Scientist: The target is the conjugal transfer protein TraC from Aureimonas, possibly just one domain of it, and the binder is a 91-residue helical minibinder.

Target: MARPKANNEGSQSRSAVLRKQMDDLKAELRQVEVAEEAAFGKMARKAGLFELNVPDKDLREAVASMVATFRGNAGQKDDTAKRPQTETP

Starting binder: SSDERREERIVKNLMYLALLLYNLVRLYSKRGDPRSYRKALKIIRQAKKVIREIMDKLRKSGGDNRREFEELESMERDLDEIRRELERKLS

Modelled complex:
């Protein structure tokens, strides 16, 4: 019962090495993503978010609004300051 | 330093959370039923706690955070206005 897949004595071997490296990077990215999700979830739990029983639809709508706000604000970092807290009488 | 980057990430995530809670308050304050109004009132309390935690962390950082303070204070004023409105509707 051979498992000569270790094979690496040619171009195919190189392709297998690259695929392995890509799989390893994907796993590492997933671990980072899990840690980031856990950190935010911990903050949300401390704030009582999960005990509010917010339906998924409402939560998605609120998240979408938050993201839209950050995309607009990110475009205003150059102080063309539109909302200079201006006083509109 | 890595501690400063971690703190900046924590503050950024707390800002995300404050804004998320703020948008939930706005969502529920418009629904018109008493159950949604009471949920919004509960969320207002938590949103204000998060806002104060952010302001506390920004004060300790010592940087120029005037814009961030103004935004957080404006959000807190909006929340207080919504709270008074909802309390009136539930009375």
């Amino acid at each position: 019962m051979a498992r000569p897949k270790a094979n690496n004595e040619g171009s195919q071997s190189r392709s297998a090495v690259l695929r392995k490296q890509m799989d390893d990077l994907k796993a590492e990215l997933r671990q980072v993503e899990v840690a980031e999700e856990a950190a935010f979830g911990k903050m949300a739990r401390k704030a009582g978010l999960f005990e509010l029983n917010v339906p998924d639809k409402d939560l998605r709508e609120a998240v979408a609004s938050m993201v839209a706000t950050f995309r607009g604000n990110a475009g205003q970092k150059d102080d063309t300051a539109k909302r200079p807290q201006t006083e509109t009488p | 330093s890595s501690d400063e980057r971690r703190e900046e990430r924590i503050v950024k995530n707390l800002m995300y959370l404050a804004l998320l809670l703020y948008n939930l308050v706005r969502l529920y304050s418009k629904r018109g039923d008493p159950r949604s109004y009471r949920k919004a009132l509960k969320i207002i309390r938590q949103a204000k706690k998060v806002i104060r935690e952010i302001m506390d962390k920004l004060r300790k950082s010592g940087g120029d955070n005037r814009r961030e303070f103004e935004e957080l204070e404006s959000m807190e004023r909006d929340l207080d206005e919504i709270r008074r409105e909802l309390e009136r509707k539930l009375s």

What is the site like?

Colleague: It is mostly helical, with nonpolar target residues such as F40, M43, L52, V63, M66 and F70 alongside acidic E36, D58 and E61. The binder faces it with helix 1 and part of helix 2. All structures here are computed, and so is every verdict on whether a swap strengthens, weakens or maintains binding; none is measured.

Scientist: Take the starting binder as the incumbent. What does L19A+L24A+V50I do?

Colleague: Predicted affinity decreases sharply, and no reliable pose emerges. In helix 1, L19 lies against target M66 and T69, and L24 against target V54 and A62, while V50 in helix 2 is peripheral. The alanines probably leave too little nonpolar surface.

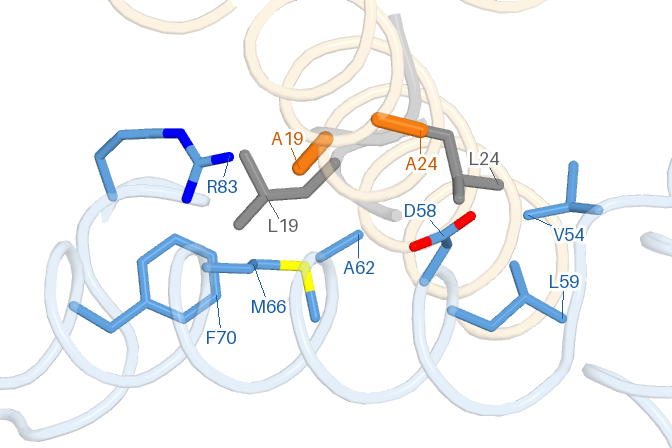
L24A and L19A near target V54, A62 and M66, with old side chains gray, new ones orange and target residues blue. In every panel, a dashed line is a polar contact in that particular model; the text goes by what most predictions agree on, which may be fewer bonds.

Scientist: What about L20W+L27E, both in helix 1?

Colleague: It is predicted to destabilize the complex greatly, leaving the pose uncertain. L20 nestles among target L59, A62 and V63, where tryptophan may be too bulky. L27 rests on target D58, which could repel a glutamate.

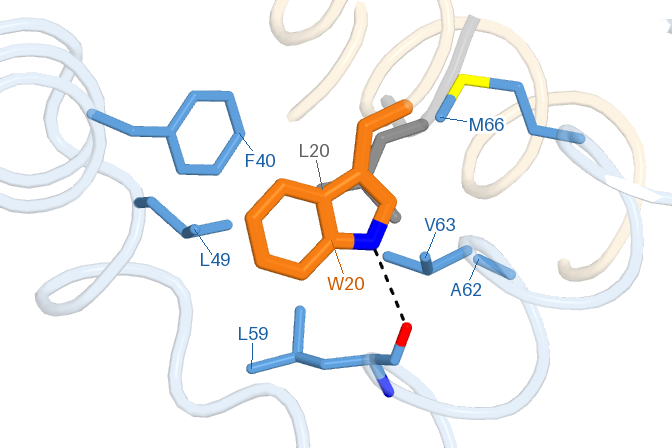
L20W beside target L59, A62 and V63.

Scientist: And histidines, in L20H+N23H?

Colleague: That mutant is far less likely to bind, by the model, which cannot place it confidently. A polar ring may suit L20's greasy surroundings poorly, and another could crowd target A62 and S65, where N23 sits.

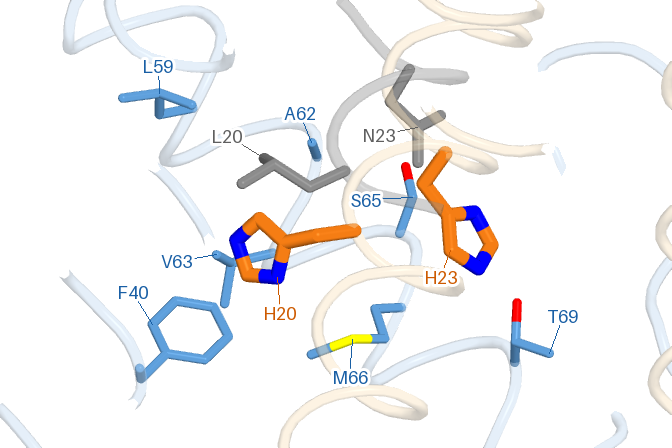
L20H and N23H with target V63, A62 and S65.

Scientist: How does N23T+Y28F fare?

Colleague: It is computed to be very unfavorable. T23 keeps target A62 but loses S65. Without tyrosine's hydroxyl, F28 gives up the hydrogen bond to target D58 and meets V54 instead. Binder L20 and L27 also lose contacts. The missing bond is a plausible cause, though neither swap is isolated.

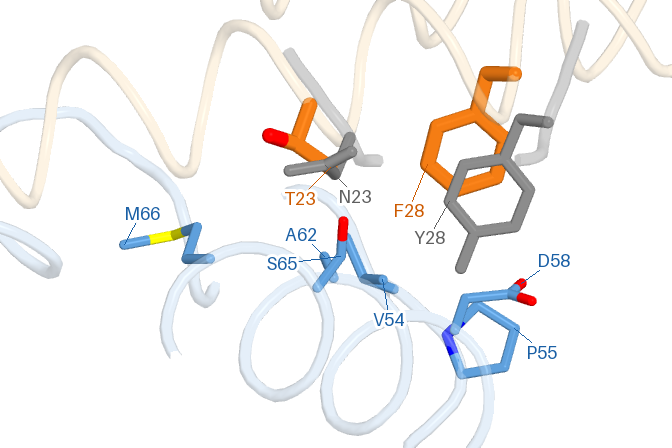
Y28F and N23T with target V54, D58 and A62.

Scientist: What happens with Y16F+L24G in helix 1?

Colleague: It is predicted to be strongly deleterious, with no dependable pose. Phenylalanine retains the ring that Y16 lays against target M66 and F70, but glycine removes L24's side chain and tends to weaken a helix.

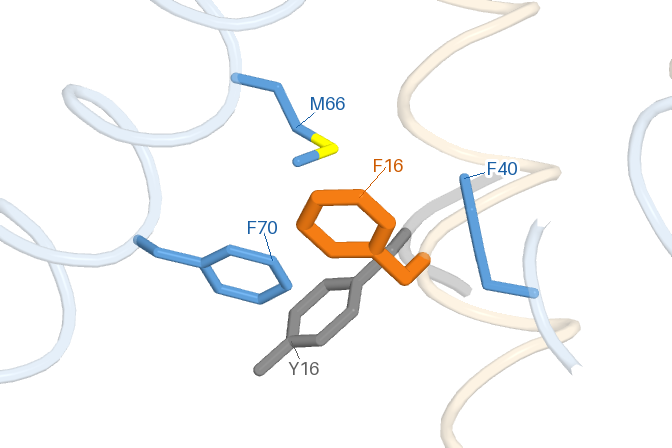
Y16F near target F40, M66 and F70.

Scientist: And Y16F+L24I?

Colleague: Predicted affinity decreases, though less severely. F16 touches target F40 and M66, leaving F70, while I24 keeps target V54 but loses A62. This mutant differs from the previous one only at 24, so isoleucine does better there than glycine, presumably by supplying nonpolar bulk.

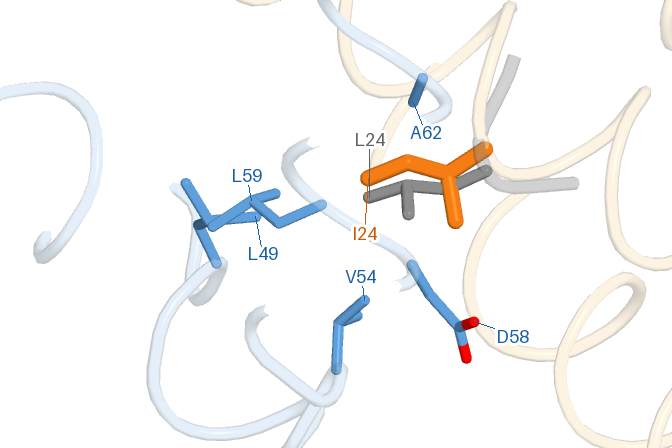
L24I beside target V54 and A62.

Scientist: What comes of Y16L+L17K?

Colleague: It is far less likely to bind, by the model, and its placement is unclear. L17, in helix 1, sits against target F40, M43 and A44, where burying a charge would probably be costly. Any effect of leucine at 16 is entangled with that.

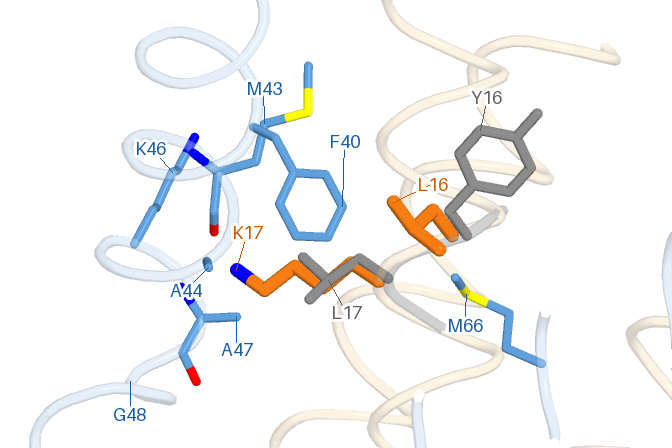
Y16L and L17K, overlaid on the incumbent's pose, near target F40, M43 and M66.

Scientist: How about L14F in helix 1 with K39N in helix 2?

Colleague: L14F+K39N is predicted to be neutral, so the incumbent stays. Phenylalanine covers target M43 as leucine does, and N39 drops a faint contact with target L52 and N53. Binder V50 settles against target A47, while R9 loses its salt bridge to target E36.

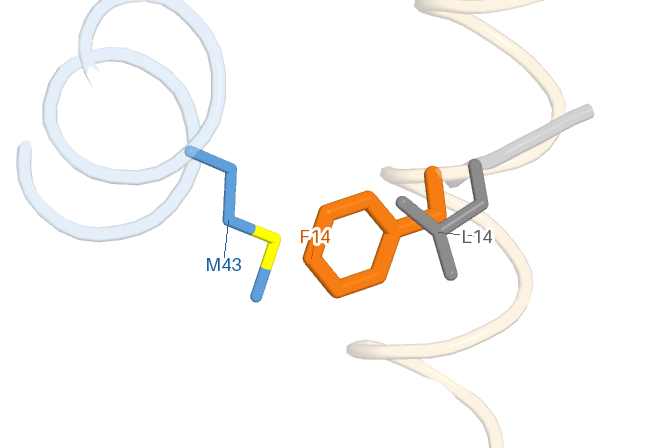
L14F next to target M43.

Scientist: What does L24V+L27Y do?

Colleague: It is predicted to destabilize the complex severely, and no convincing pose remains. Valine may be too short to span target V54 and A62, and tyrosine may fit awkwardly against target D58.

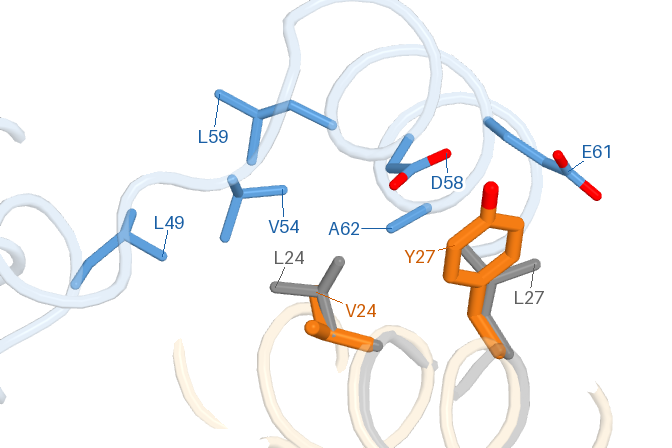
L24V and L27Y, superimposed on the incumbent's pose, with target V54, D58 and A62.

Scientist: And Y28L+K39S?

Colleague: That is computed to be highly unfavorable, with the docking unresolved. Leucine cannot hydrogen-bond to target D58. Since the K39N mutant loses lysine without a predicted cost, suspicion falls mainly on Y28L.

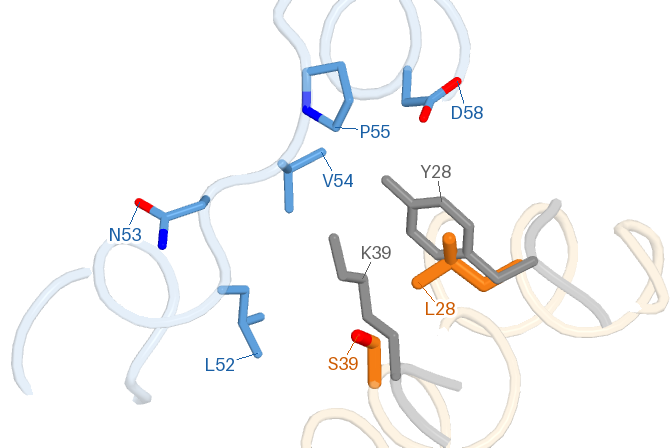
Y28L and K39S near target D58, L52 and N53.

Scientist: What about R9A+L27F, both in helix 1?

Colleague: Predicted affinity decreases. Alanine forfeits the salt bridge to target E36. F27 stays on target D58, but binder N23 comes away from target A62 and S65. That bridge also vanishes in the neutral L14F+K39N, so the ring may be the larger problem.

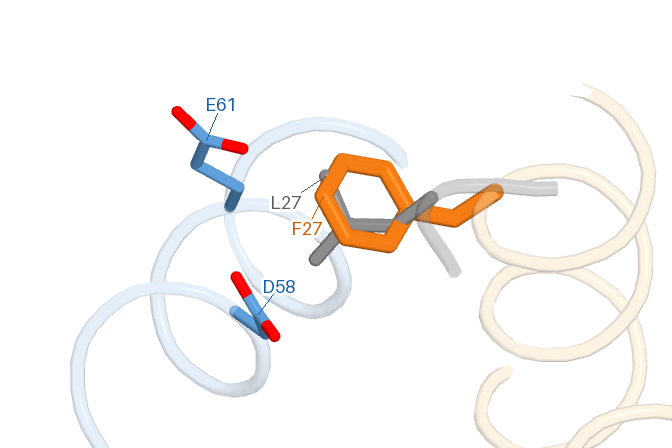
L27F with target D58 and E61.

Scientist: How does L21A+E70D come out?

Colleague: It is predicted to be deleterious. L21, in helix 1, only grazes target A47 and L49, and alanine loses even that. Binder position 70, in helix 3, has no lasting target contact either way. Binder N23 and L27 actually gain contacts, so the interface doesn't readily explain this result.

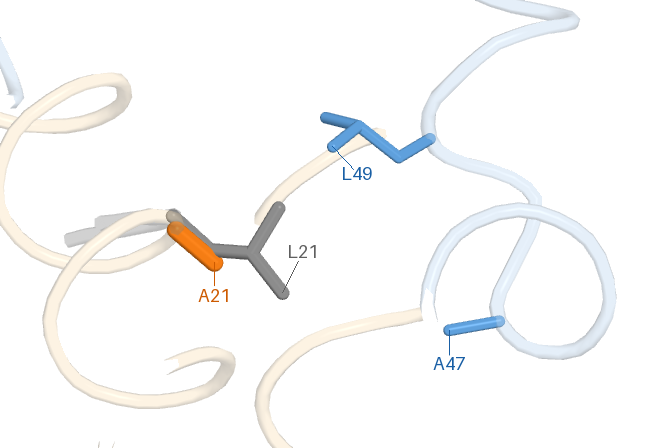
L21A near target A47 and L49.

Scientist: What happens with N13D+L19V in helix 1?

Colleague: Predicted affinity increases, and this mutant becomes the incumbent. D13 adds target F40 to its contact with M43. V19 keeps target M66 and trades T69 for the more hydrophobic F70. Binder N23 leaves target S65 and hydrogen-bonds to the backbone of A62. The helix may seat better, though neither swap can be credited alone.

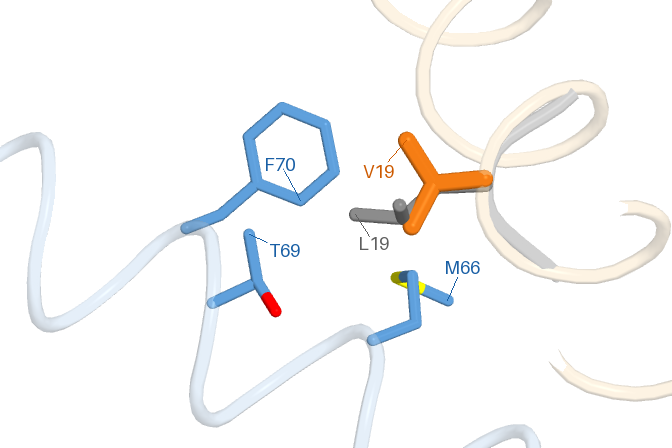
L19V with target M66, T69 and F70.

Scientist: And Y16M+L20I+E71F on that background?

Colleague: It is predicted to stabilize the complex, so all three swaps join the incumbent. M16 reaches target F40 as well as M66 and F70. I20 keeps target V63, exchanging L59 and A62 for M66. F71, in helix 3, merely brushes target T69, and binder M15 now meets target F70. Flexible methionine and branched isoleucine may fit this nonpolar patch better, but their effects aren't separated.

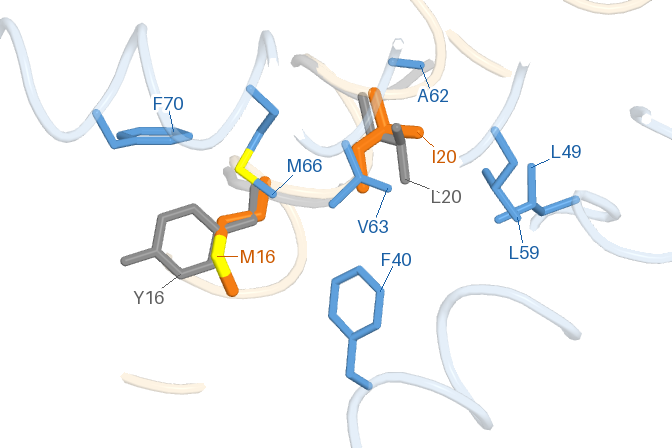
L20I and Y16M among target F40, V63, M66 and F70.

Scientist: What does L27I+K42R do?

Colleague: Predicted affinity is essentially unchanged, and the incumbent stands. I27 shifts from target D58 to E61, while R42, in helix 2, only skims target L52, which lysine rests against. Both swaps conserve their chemistry, which may explain the tolerance.

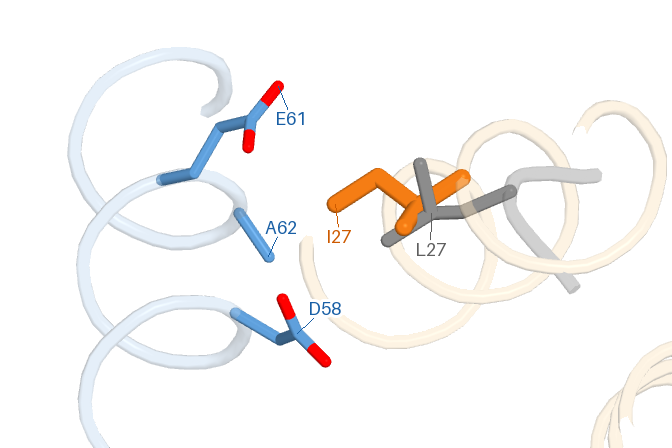
L27I near target D58 and E61.

Scientist: How about Y37L+K42R+D80E?

Colleague: It is computed to be neutral and isn't kept. Positions 37 in helix 2 and 80 in helix 3 make no persistent target contact before or after. R42 leaves target L52, and binder M15 leaves target F70, suggesting that both contacts are dispensable.

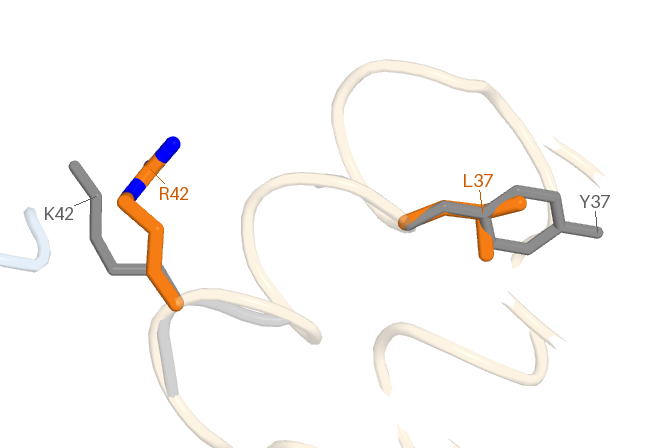
K42R and Y37L, with the incumbent overlaid on the new pose and no target residue close enough to draw.

Scientist: And L14I+Y28H+I43L?

Colleague: That mutant is much less likely to bind, by the model, and has no trustworthy pose. The swaps at 14 and 43 reshape side chains that touch target M43 and L52, respectively. Histidine can donate a hydrogen bond, but may be too short to reach target D58 as tyrosine does.

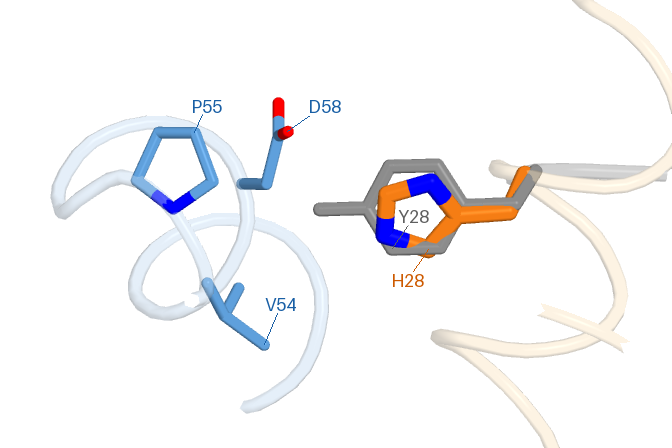
Y28H, placed on the incumbent's pose, near target V54, P55 and D58.

Scientist: What comes of M15L+I43M+V50W?

Colleague: It is predicted to be deleterious. L15 loses target F70. In helix 2, the new methionine barely reaches target L52 and V54, and K42 slips off L52. W50 does press against target A47, but apparently cannot offset the looser packing.

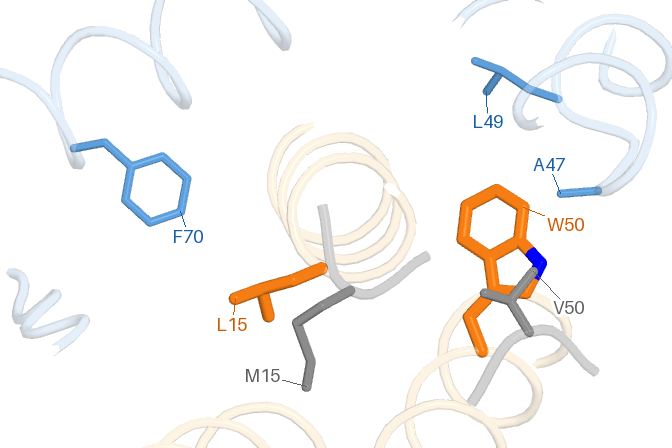
V50W and M15L with target A47, L49 and F70.

Scientist: How does N23E+L27I fare?

Colleague: It is predicted to be neutral, leaving the incumbent in place. E23 loses the hydrogen bond to the backbone of target A62 but lies against A62 and S65. I27 moves from target D58 to E61 and A62. That bond seems nonessential, or the new packing compensates.

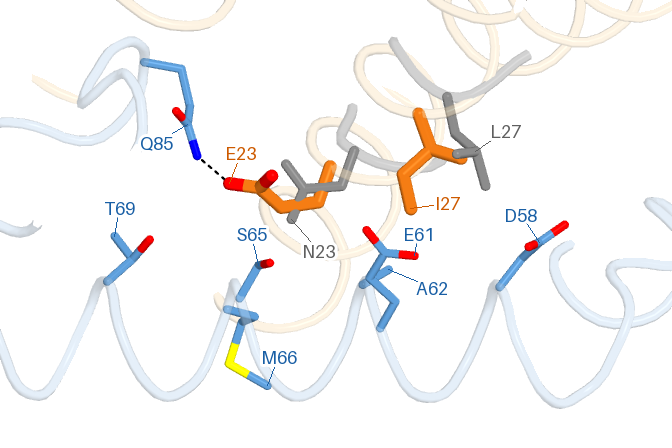
N23E and L27I with target E61, A62 and S65.

Scientist: Which design is best overall?

Colleague: The one carrying N13D+Y16M+L19V+L20I+E71F. Its predicted affinity is far above that of the start, and its interface is modelled with confidence.

Final binder: SSDERREERIVKDLMMLAVILYNLVRLYSKRGDPRSYRKALKIIRQAKKVIREIMDKLRKSGGDNRREFEFLESMERDLDEIRRELERKLS

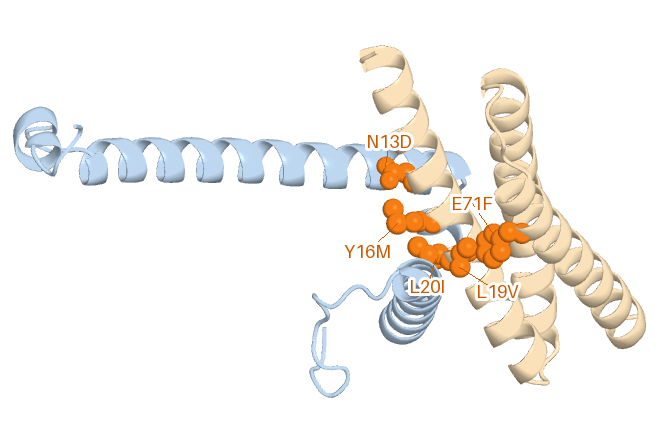
The final complex, with the target pale blue, the binder pale orange and the side chains that differ from the start as orange spheres.

Scientist: So what does this target want from a binder?

Colleague: The predictions favor a nonpolar face on helix 1, with binder M16, L17, V19 and I20 covering target F40, M43, V63, M66 and F70, and L24 over target V54 and A62. Binder I10, D13 and L14 adjoin target M43, and I43 in helix 2 holds target L52. At target D58, they favor the hydrogen bond from binder Y28, accompanied by a salt bridge from R31. Leucine or isoleucine suits binder position 27, asparagine or glutamate 23, and lysine or arginine 42.

Because the swaps come in groups, the warnings are inferences. The predictions argue against shrinking L24, replacing Y28, putting a charge at 17, using tryptophan or histidine at 20, and placing glutamate or an aromatic ring at 27.